# Side-chain changes in a minibinder against a Nonomuraea DUF5655 protein

The target was a DUF5655 domain-containing protein from Nonomuraea.

Target sequence: MDSWTVERHLDGKSAEVVGLYHRFIELAEGCGPFGYAVSKSAIVLKGTRRGFAGVVPGATGLKGFFDLRREVSDRRISRCDPYTKRLFVAQWSVSSAGDLDDEFAGWLREAYAVGQGAHLQGPPLR

Starting binder: SLEELIDIVEKELDGYDEELMKDYVALMFALSDTGKVSEATLDEVGRALKSFIRSIIKAVAKERQ

Here is the predicted structure of the unmutated complex.
């Protein structure tokens, strides 16, 4: 069985993409502690309750997803679909450090709260 | 009621979907990247995933009736 690691995902990627990945992780670390579950498909970030985000370094930028409690709309969000009665999955892409702004960091904090189980408190969103 | 059981089961099974979710997102990106799959078709795929997940939760809830 082949083992996938963060380093394997970054292998062969440009310095710009590697830098962008590390900036994304810095934003995630700002939310609090989390674990990793790395597979071929994605680098998944896990809170105490569940995975909350995934990131896939590519040739020109990062793609990924957030588990969110609300629908979001933005040029960086290619799809935002209801997933359960409590969650949406937002699929995102970024290609520059400027894309990782305060609004993006806000979505990541919302996803982190889902990783900690915030969506399990109270009634479903709809 | 069945609806109450569905909510309980959804909470209990929360997180067991993680492997499916990441593979689903990878598939959605791959389909989009081809340039050959319309946005409307991607919407249908998303609705199908939602329906699939909800069907599993409902089936488990029915076992507990």
């Amino acid at each position: 069985m082949d083992s996938w690691t963060v380093e394997r995902h970054l292998d062969g990627k440009s310095a710009e993409v590697v830098g962008l990945y590390h900036r994304f992780i810095e934003l995630a670390e700002g939310c609090g502690p989390f674990g990793y579950a790395v597979s071929k498909s994605a680098i998944v970030l896990k809170g105490t309750r569940r995975g909350f985000a995934g990131v896939v370094p590519g040739a020109t930028g990062l793609k990924g997803f957030f588990d969110l409690r609300r629908e979001v709309s933005d040029r960086r969000i290619s799809r935002c679909d209801p997933y359960t009665k409590r969650l949406f999955v937002a699929q995102w892409s970024v290609s520059s450090a400027g894309d990782l702004d305060d609004e993006f960091a806000g979505w990541l904090r919302e996803a982190y709260a889902v990783g900690q189980g915030a969506h399990l408190q109270g009634p479903p969103l709809r | 009621s069945l609806e109450e059981l569905i909510d309980i089961v959804e909470k209990e099974l929360d997180g067991y979907d993680e492997e499916l979710m990441k593979d689903y997102v990878a598939l959605m990106f791959a389909l989009s990247d081809t340039g050959k799959v319309s946005e409307a078709t991607l919407d249908e795929v998303g609705r199908a995933l939602k329906s699939f997940i909800r069907s599993i939760i409902k089936a488990v809830a029915k076992e507990r009736q």

All structures and binding outcomes here came from computer prediction, and none was measured in an experiment.

## The binder's second and third helices

Step 1 made the change Gly46Ala in the binder's third helix, where glycine had no steady contact with the target. The binder was now predicted to bind far less readily than the reference (the best design so far, here the starting one). No reliable complex emerged, so contacts could not explain why a methyl group cost so much.

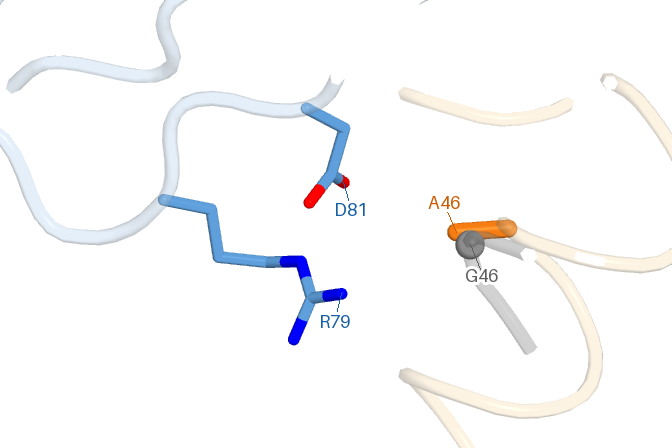
Gly46Ala near target Arg79 and Asp81, with the old side chain gray, the new one orange and target residues blue. Here and below, any dashes link polar atoms that lie close in one sampled model; a bond that most other predictions lack is treated as absent in the text.

Step 2 combined Phe29Trp/Leu42Met. Phe29, in the second helix, lay against target Lys63, Gly64 and Gln91, while Leu42, in the third, hydrogen-bonded through its backbone to target Arg79. The pair fell far below the reference in predicted binding and could not be placed with confidence. Tryptophan may have been too bulky, but neither change was tested alone.

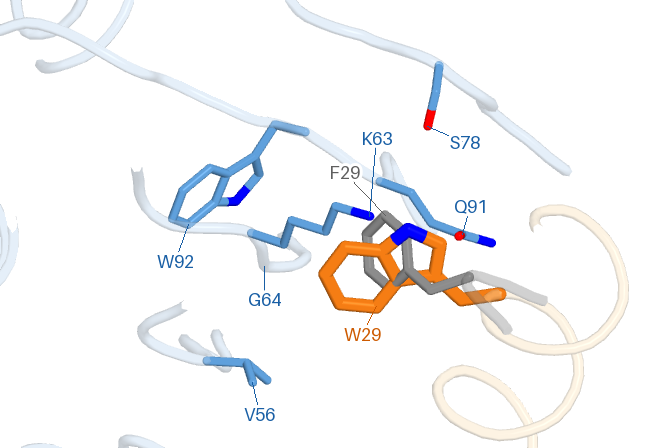
Phe29Trp with target Lys63, Gly64, Gln91 and Trp92.

Step 3 introduced Met21Arg in the second helix, where methionine nestled among target Phe65, Tyr83 and Val89. Predicted binding was greatly diminished, and the binder's position became uncertain. Charge can be costly among nonpolar neighbors, though no dependable structure showed that this was the cause.

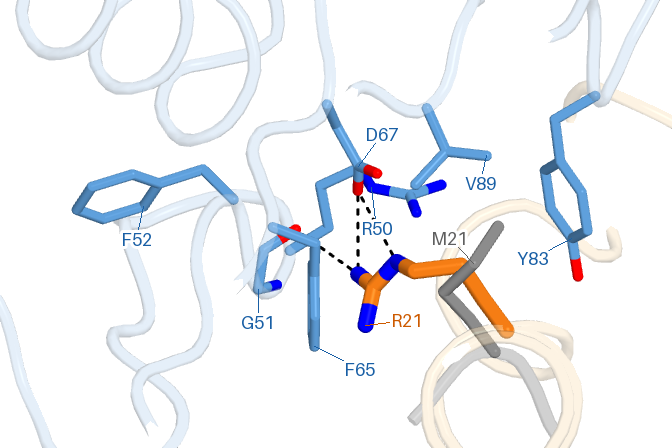
Met21Arg with target Phe65, Asp67, Tyr83 and Val89.

Step 4 tried Phe29Glu/Leu42Val, again replacing the binder's ring beside target Lys63, Gly64 and Gln91 and its leucine at target Arg79. The variant was expected to be much less able to bind, and its placement was unresolved. Together with step 2, this suggested that at least one of the original side chains fitted its surroundings in a way the replacements could not.

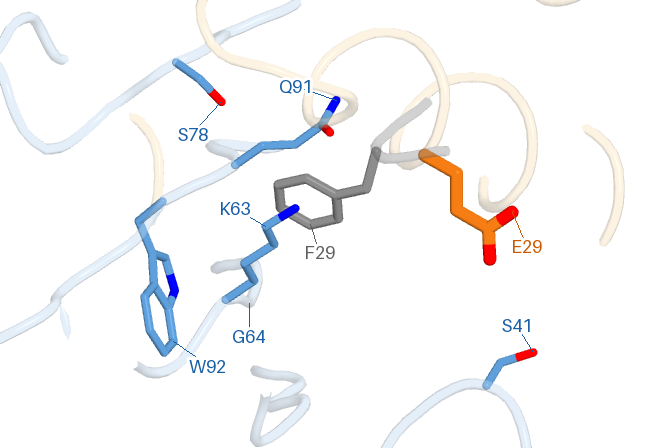
Phe29Glu, laid onto the earlier design's pose, with target Lys63, Gly64 and Gln91.

Step 5 paired Lys22Tyr/Ile53Glu. Lys22, in the second helix, rested against target Ser39, Ser41, Val44 and Phe65; Ile53, in the third, only grazed target Tyr83 and Thr84. The modelled binder bound far less readily, with no trustworthy arrangement. Either a rigid ring replacing flexible lysine or a charge replacing nonpolar isoleucine could have been responsible.

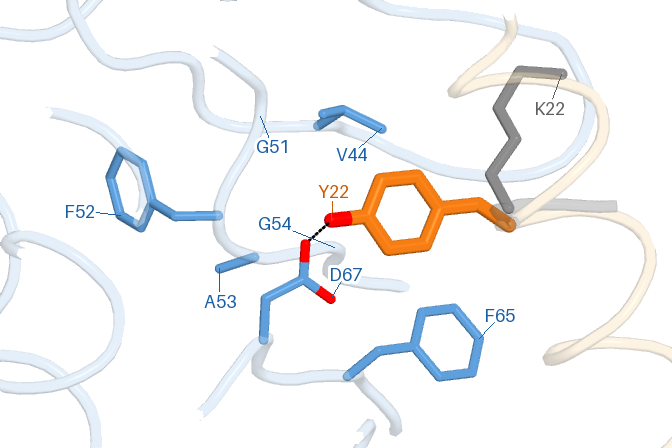
Lys22Tyr with target Val44, Phe65 and Asp67.

Step 6 combined Met21Arg/Thr34Ser, replacing the methionine among target Phe65, Tyr83 and Val89 and a second-helix threonine with no steady target contact. In the prediction it far outperformed the reference, and it became the new one.

Arg21 kept methionine's neighbors and added a salt bridge to target Asp67 and a hydrogen bond to the target's Gly51 backbone, despite the like charge of target Arg50 nearby. Its long carbon stem plausibly stood in for methionine while its tip reached polar partners. Yet Met21Arg alone had fared badly, so the gain belonged to the pair. Ser34 made no steady contact, leaving its role unexplained.

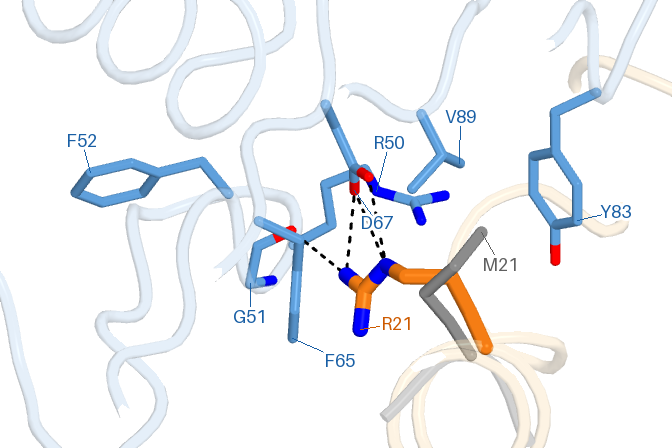
Met21Arg with target Arg50, Gly51, Phe65, Asp67, Tyr83 and Val89.

## The target's basic residues and nearby serines

Step 7 made Asp7His/Glu18Arg. Asp7, in the binder's first helix, formed a salt bridge with target Arg86 and touched Pro124. Glu18, in the second, paired with target Lys46, leaned on Arg50 and hydrogen-bonded to the Gly51 backbone. Computed binding dropped sharply, and no convincing complex formed. Removing acids from a basic surface, and adding an arginine there, probably spoiled the charge match.

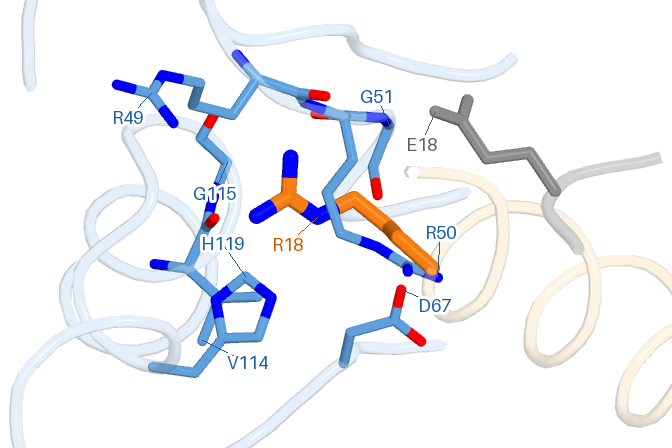
Glu18Arg, laid onto the earlier design's pose, with target Arg49, Arg50 and Gly51.

Step 8 tested Lys22Phe. In the reference, this lysine hydrogen-bonded to target Ser39 and Ser41 and touched Ala42 and Val44. The change was predicted to leave the binder much less able to bind. Phe22 settled against target Val44 and Phe65, but its ring could not hydrogen-bond to the serines, and binder Arg21 lost its bond to target Gly51. The nonpolar contact apparently did not repay those losses.

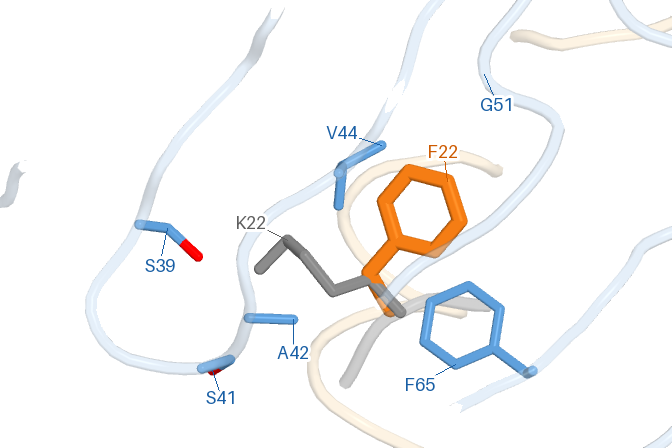
Lys22Phe with target Ser39, Ser41, Val44 and Phe65.

Step 9 joined Asp7Trp/Arg54Met. Asp7 paired with target Arg86, while Arg54, in the third helix, hydrogen-bonded to the backbone of target Tyr83 and Thr84 and lay along Lys85. The binder was now expected to bind far less readily, and its docking was uncertain. As in step 7, losing the Asp7 salt bridge was a plausible cause, but the accompanying change prevented a firm assignment.

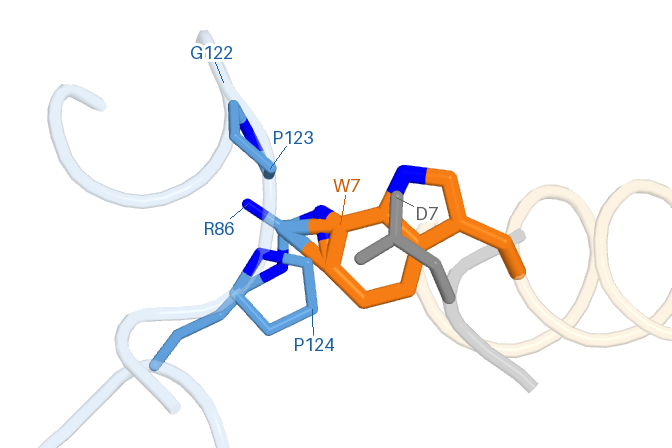
Asp7Trp with target Arg86, Gly122, Pro123 and Pro124.

## Around the interface's rim and center

Step 10 placed Ala40Glu in the third helix, at a position with no steady target contact. The variant roughly matched the reference in predicted binding and was not kept. Glu40 found no partner either, so its charge presumably sat too far away to matter.

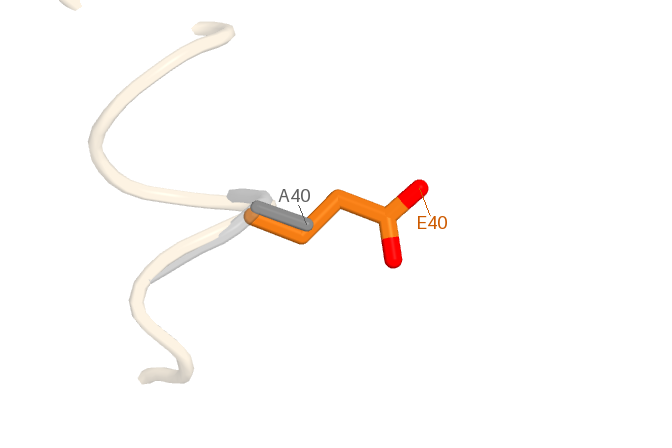
Ala40Glu, with no target residue close enough to be drawn.

Step 11 made Arg21His/Lys22Ile, replacing the binder's links to target Asp67 and Gly51 and to target Ser39 and Ser41. Modelled binding was severely diminished, with no reliable placement. Histidine is shorter than arginine and usually uncharged, and isoleucine has no polar tip, so probably neither could maintain those links.

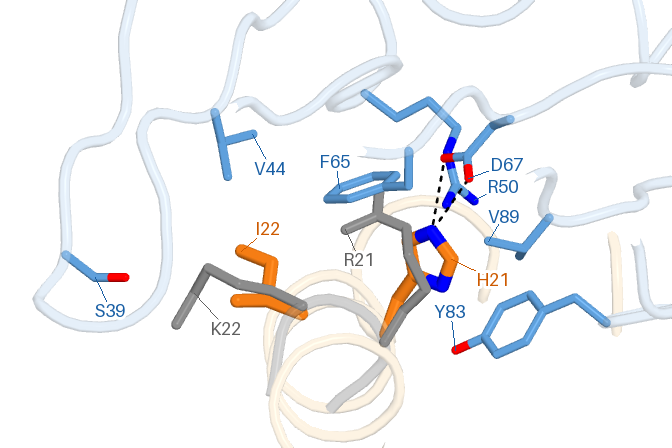
Arg21His/Lys22Ile with target Ser39, Val44, Phe65, Asp67 and Tyr83.

Step 12 tested Asp17Thr in the second helix. The aspartate formed a salt bridge with target Arg50 and both touched and hydrogen-bonded to target Tyr83. The variant was predicted to be about as able to bind, and the reference stayed. Thr17 instead touched target Thr84, while binder Asp14 gained contact with target Arg50 and binder Tyr24 with target Val89. These shifts may have offset the lost salt bridge.

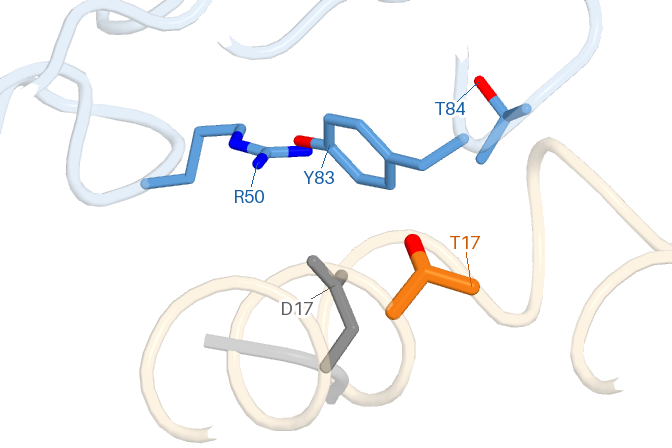
Asp17Thr with target Arg50, Tyr83 and Thr84.

Step 13 combined Glu18Asp/Asp33Arg in the second helix. Glu18 engaged target Lys46, Arg50 and Gly51, and Asp33 formed a salt bridge with target Lys63. The binder was predicted to bind much less readily. The shorter Asp18 retained its bonds to Lys46 and Gly51 but no longer leaned on Arg50, and Arg33 merely brushed Lys63. Binder Glu10 also lost its salt bridge to target Arg86. Charge reversal at position 33 was a likely culprit, though it was not isolated.

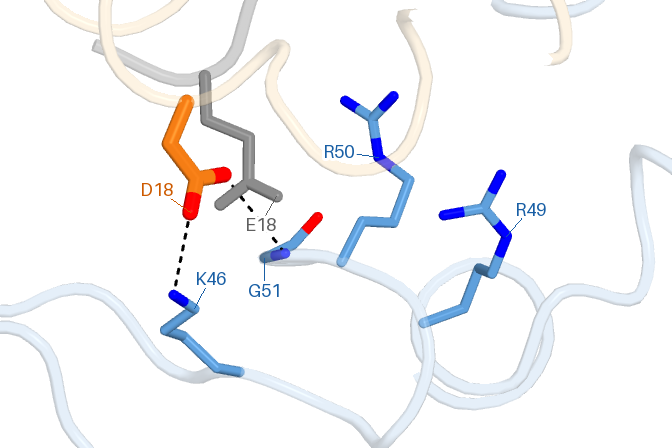
Glu18Asp with target Lys46, Arg49, Arg50 and Gly51.

## The target strand carrying Arg79 and Asp81

Step 14 returned to Gly46Ala, now alongside Arg21 and Ser34, where the glycine lightly touched target Asp81. The variant outperformed the reference in predicted binding and replaced it. Alanine's methyl group rested against Asp81, although binder Arg54 lost its hydrogen bonds to the target backbone. Filling a small gap and steadying the helix could have helped, but evidently only in the right setting, since the same change had been very costly in step 1.

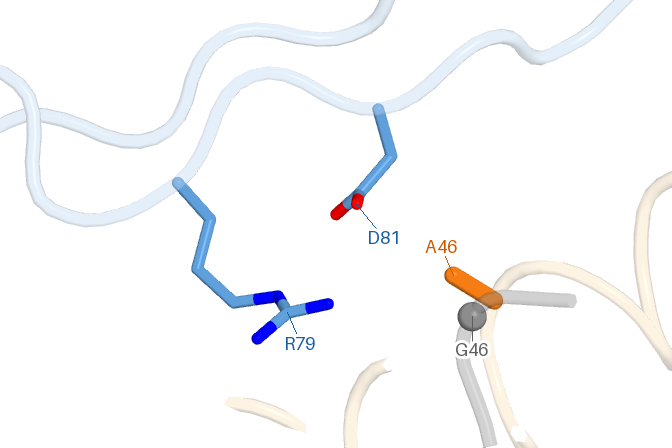
Gly46Ala with target Arg79 and Asp81.

Step 15 introduced Ser32Gln in the second helix, where serine had no steady target contact. Predicted binding was roughly preserved, and the change was not carried forward. The longer Gln32 hydrogen-bonded to target Ser78 and Gln91 and lay against Arg79. Such bonds may gain little when they merely replace bonds to water.

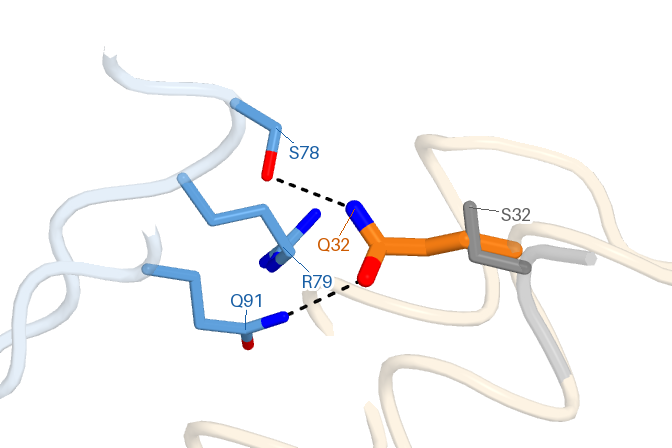
Ser32Gln with target Ser78, Arg79 and Gln91.

Step 16 paired Ile6Lys/Ser32Gln, in the first and second helices; neither original residue steadily touched the target. The variant was expected to be far less able to bind. Gln32 repeated its contacts from step 15, which pointed to Lys6 as the liability. Lys6 itself made no steady contact, but binder Lys22 lost its hydrogen bonds to target Ser39 and Ser41, as did binder Glu10 to the target's Lys85 backbone. Replacing isoleucine may have disturbed how the binder's helices fitted together.

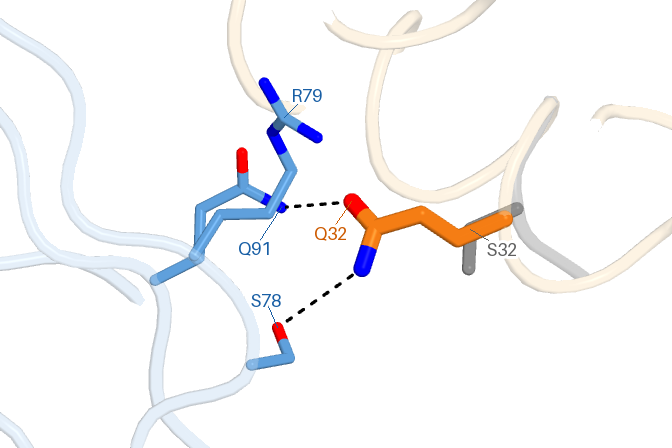
Ser32Gln with target Ser78, Arg79 and Gln91.

Step 17 combined Lys22Phe/Ser32Gln, replacing the lysine bonded to target Ser39 and Ser41 and the serine that lacked a partner. The modelled binder bound far less readily. Gln32 reached target Arg79 and Gln91, while Phe22 again traded the serine bonds for contact with target Val44 and Phe65. Steps 8 and 15 made Phe22 the likely cause.

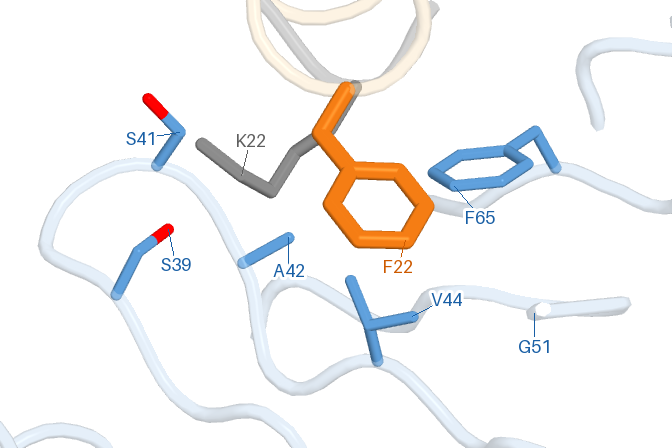
Lys22Phe with target Ser39, Ser41, Val44 and Phe65.

## What this target wants from a binder

The best design came from step 14 and carried Met21Arg/Thr34Ser/Gly46Ala. It was predicted to bind far better than the starting binder, with a confidently modelled interface.

Final binder: SLEELIDIVEKELDGYDEELRKDYVALMFALSDSGKVSEATLDEVARALKSFIRSIIKAVAKERQ

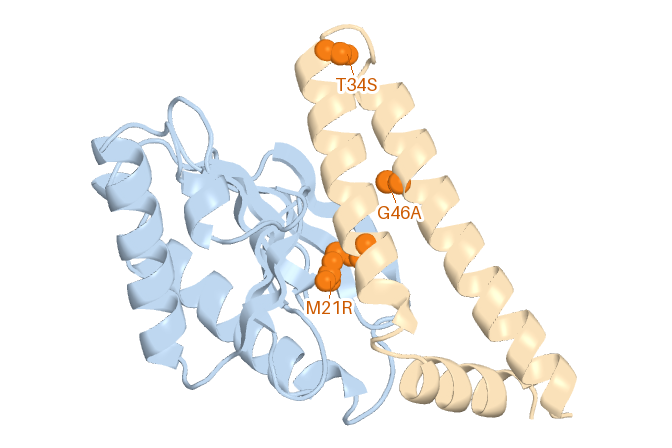
The whole final complex, with the target pale blue, the binder pale orange and side chains that differ from the start as orange spheres.

The predictions favored acids facing the target's basic residues: binder Asp7 and Glu10 at Arg86, Asp14 at Arg50, Glu18 at Lys46, Asp33 at Lys63, and Glu39 and Asp43 at Arg79. Those that were changed were changed only in pairs, and Asp17, tested alone, proved replaceable by threonine.

At the center, they favored long side chains with charged tips: binder Arg21, accompanied by Ser34, reaching past target Phe65 and Tyr83 to Asp67, and binder Lys22 reaching target Ser39 and Ser41. Nonpolar contact came from binder Val25 and Phe29 near target Gln91, and Leu49 and Ile53 against target Tyr83. Small Ala46 suited target Asp81 once Arg21 and Ser34 were present.

The predictions argued against nonpolar or aromatic replacements for binder Lys22 and against lysine at position 6, and less directly against replacing Phe29 or turning interface acids into bases. Extra polar groups at positions 32 and 40 brought no predicted gain on their own.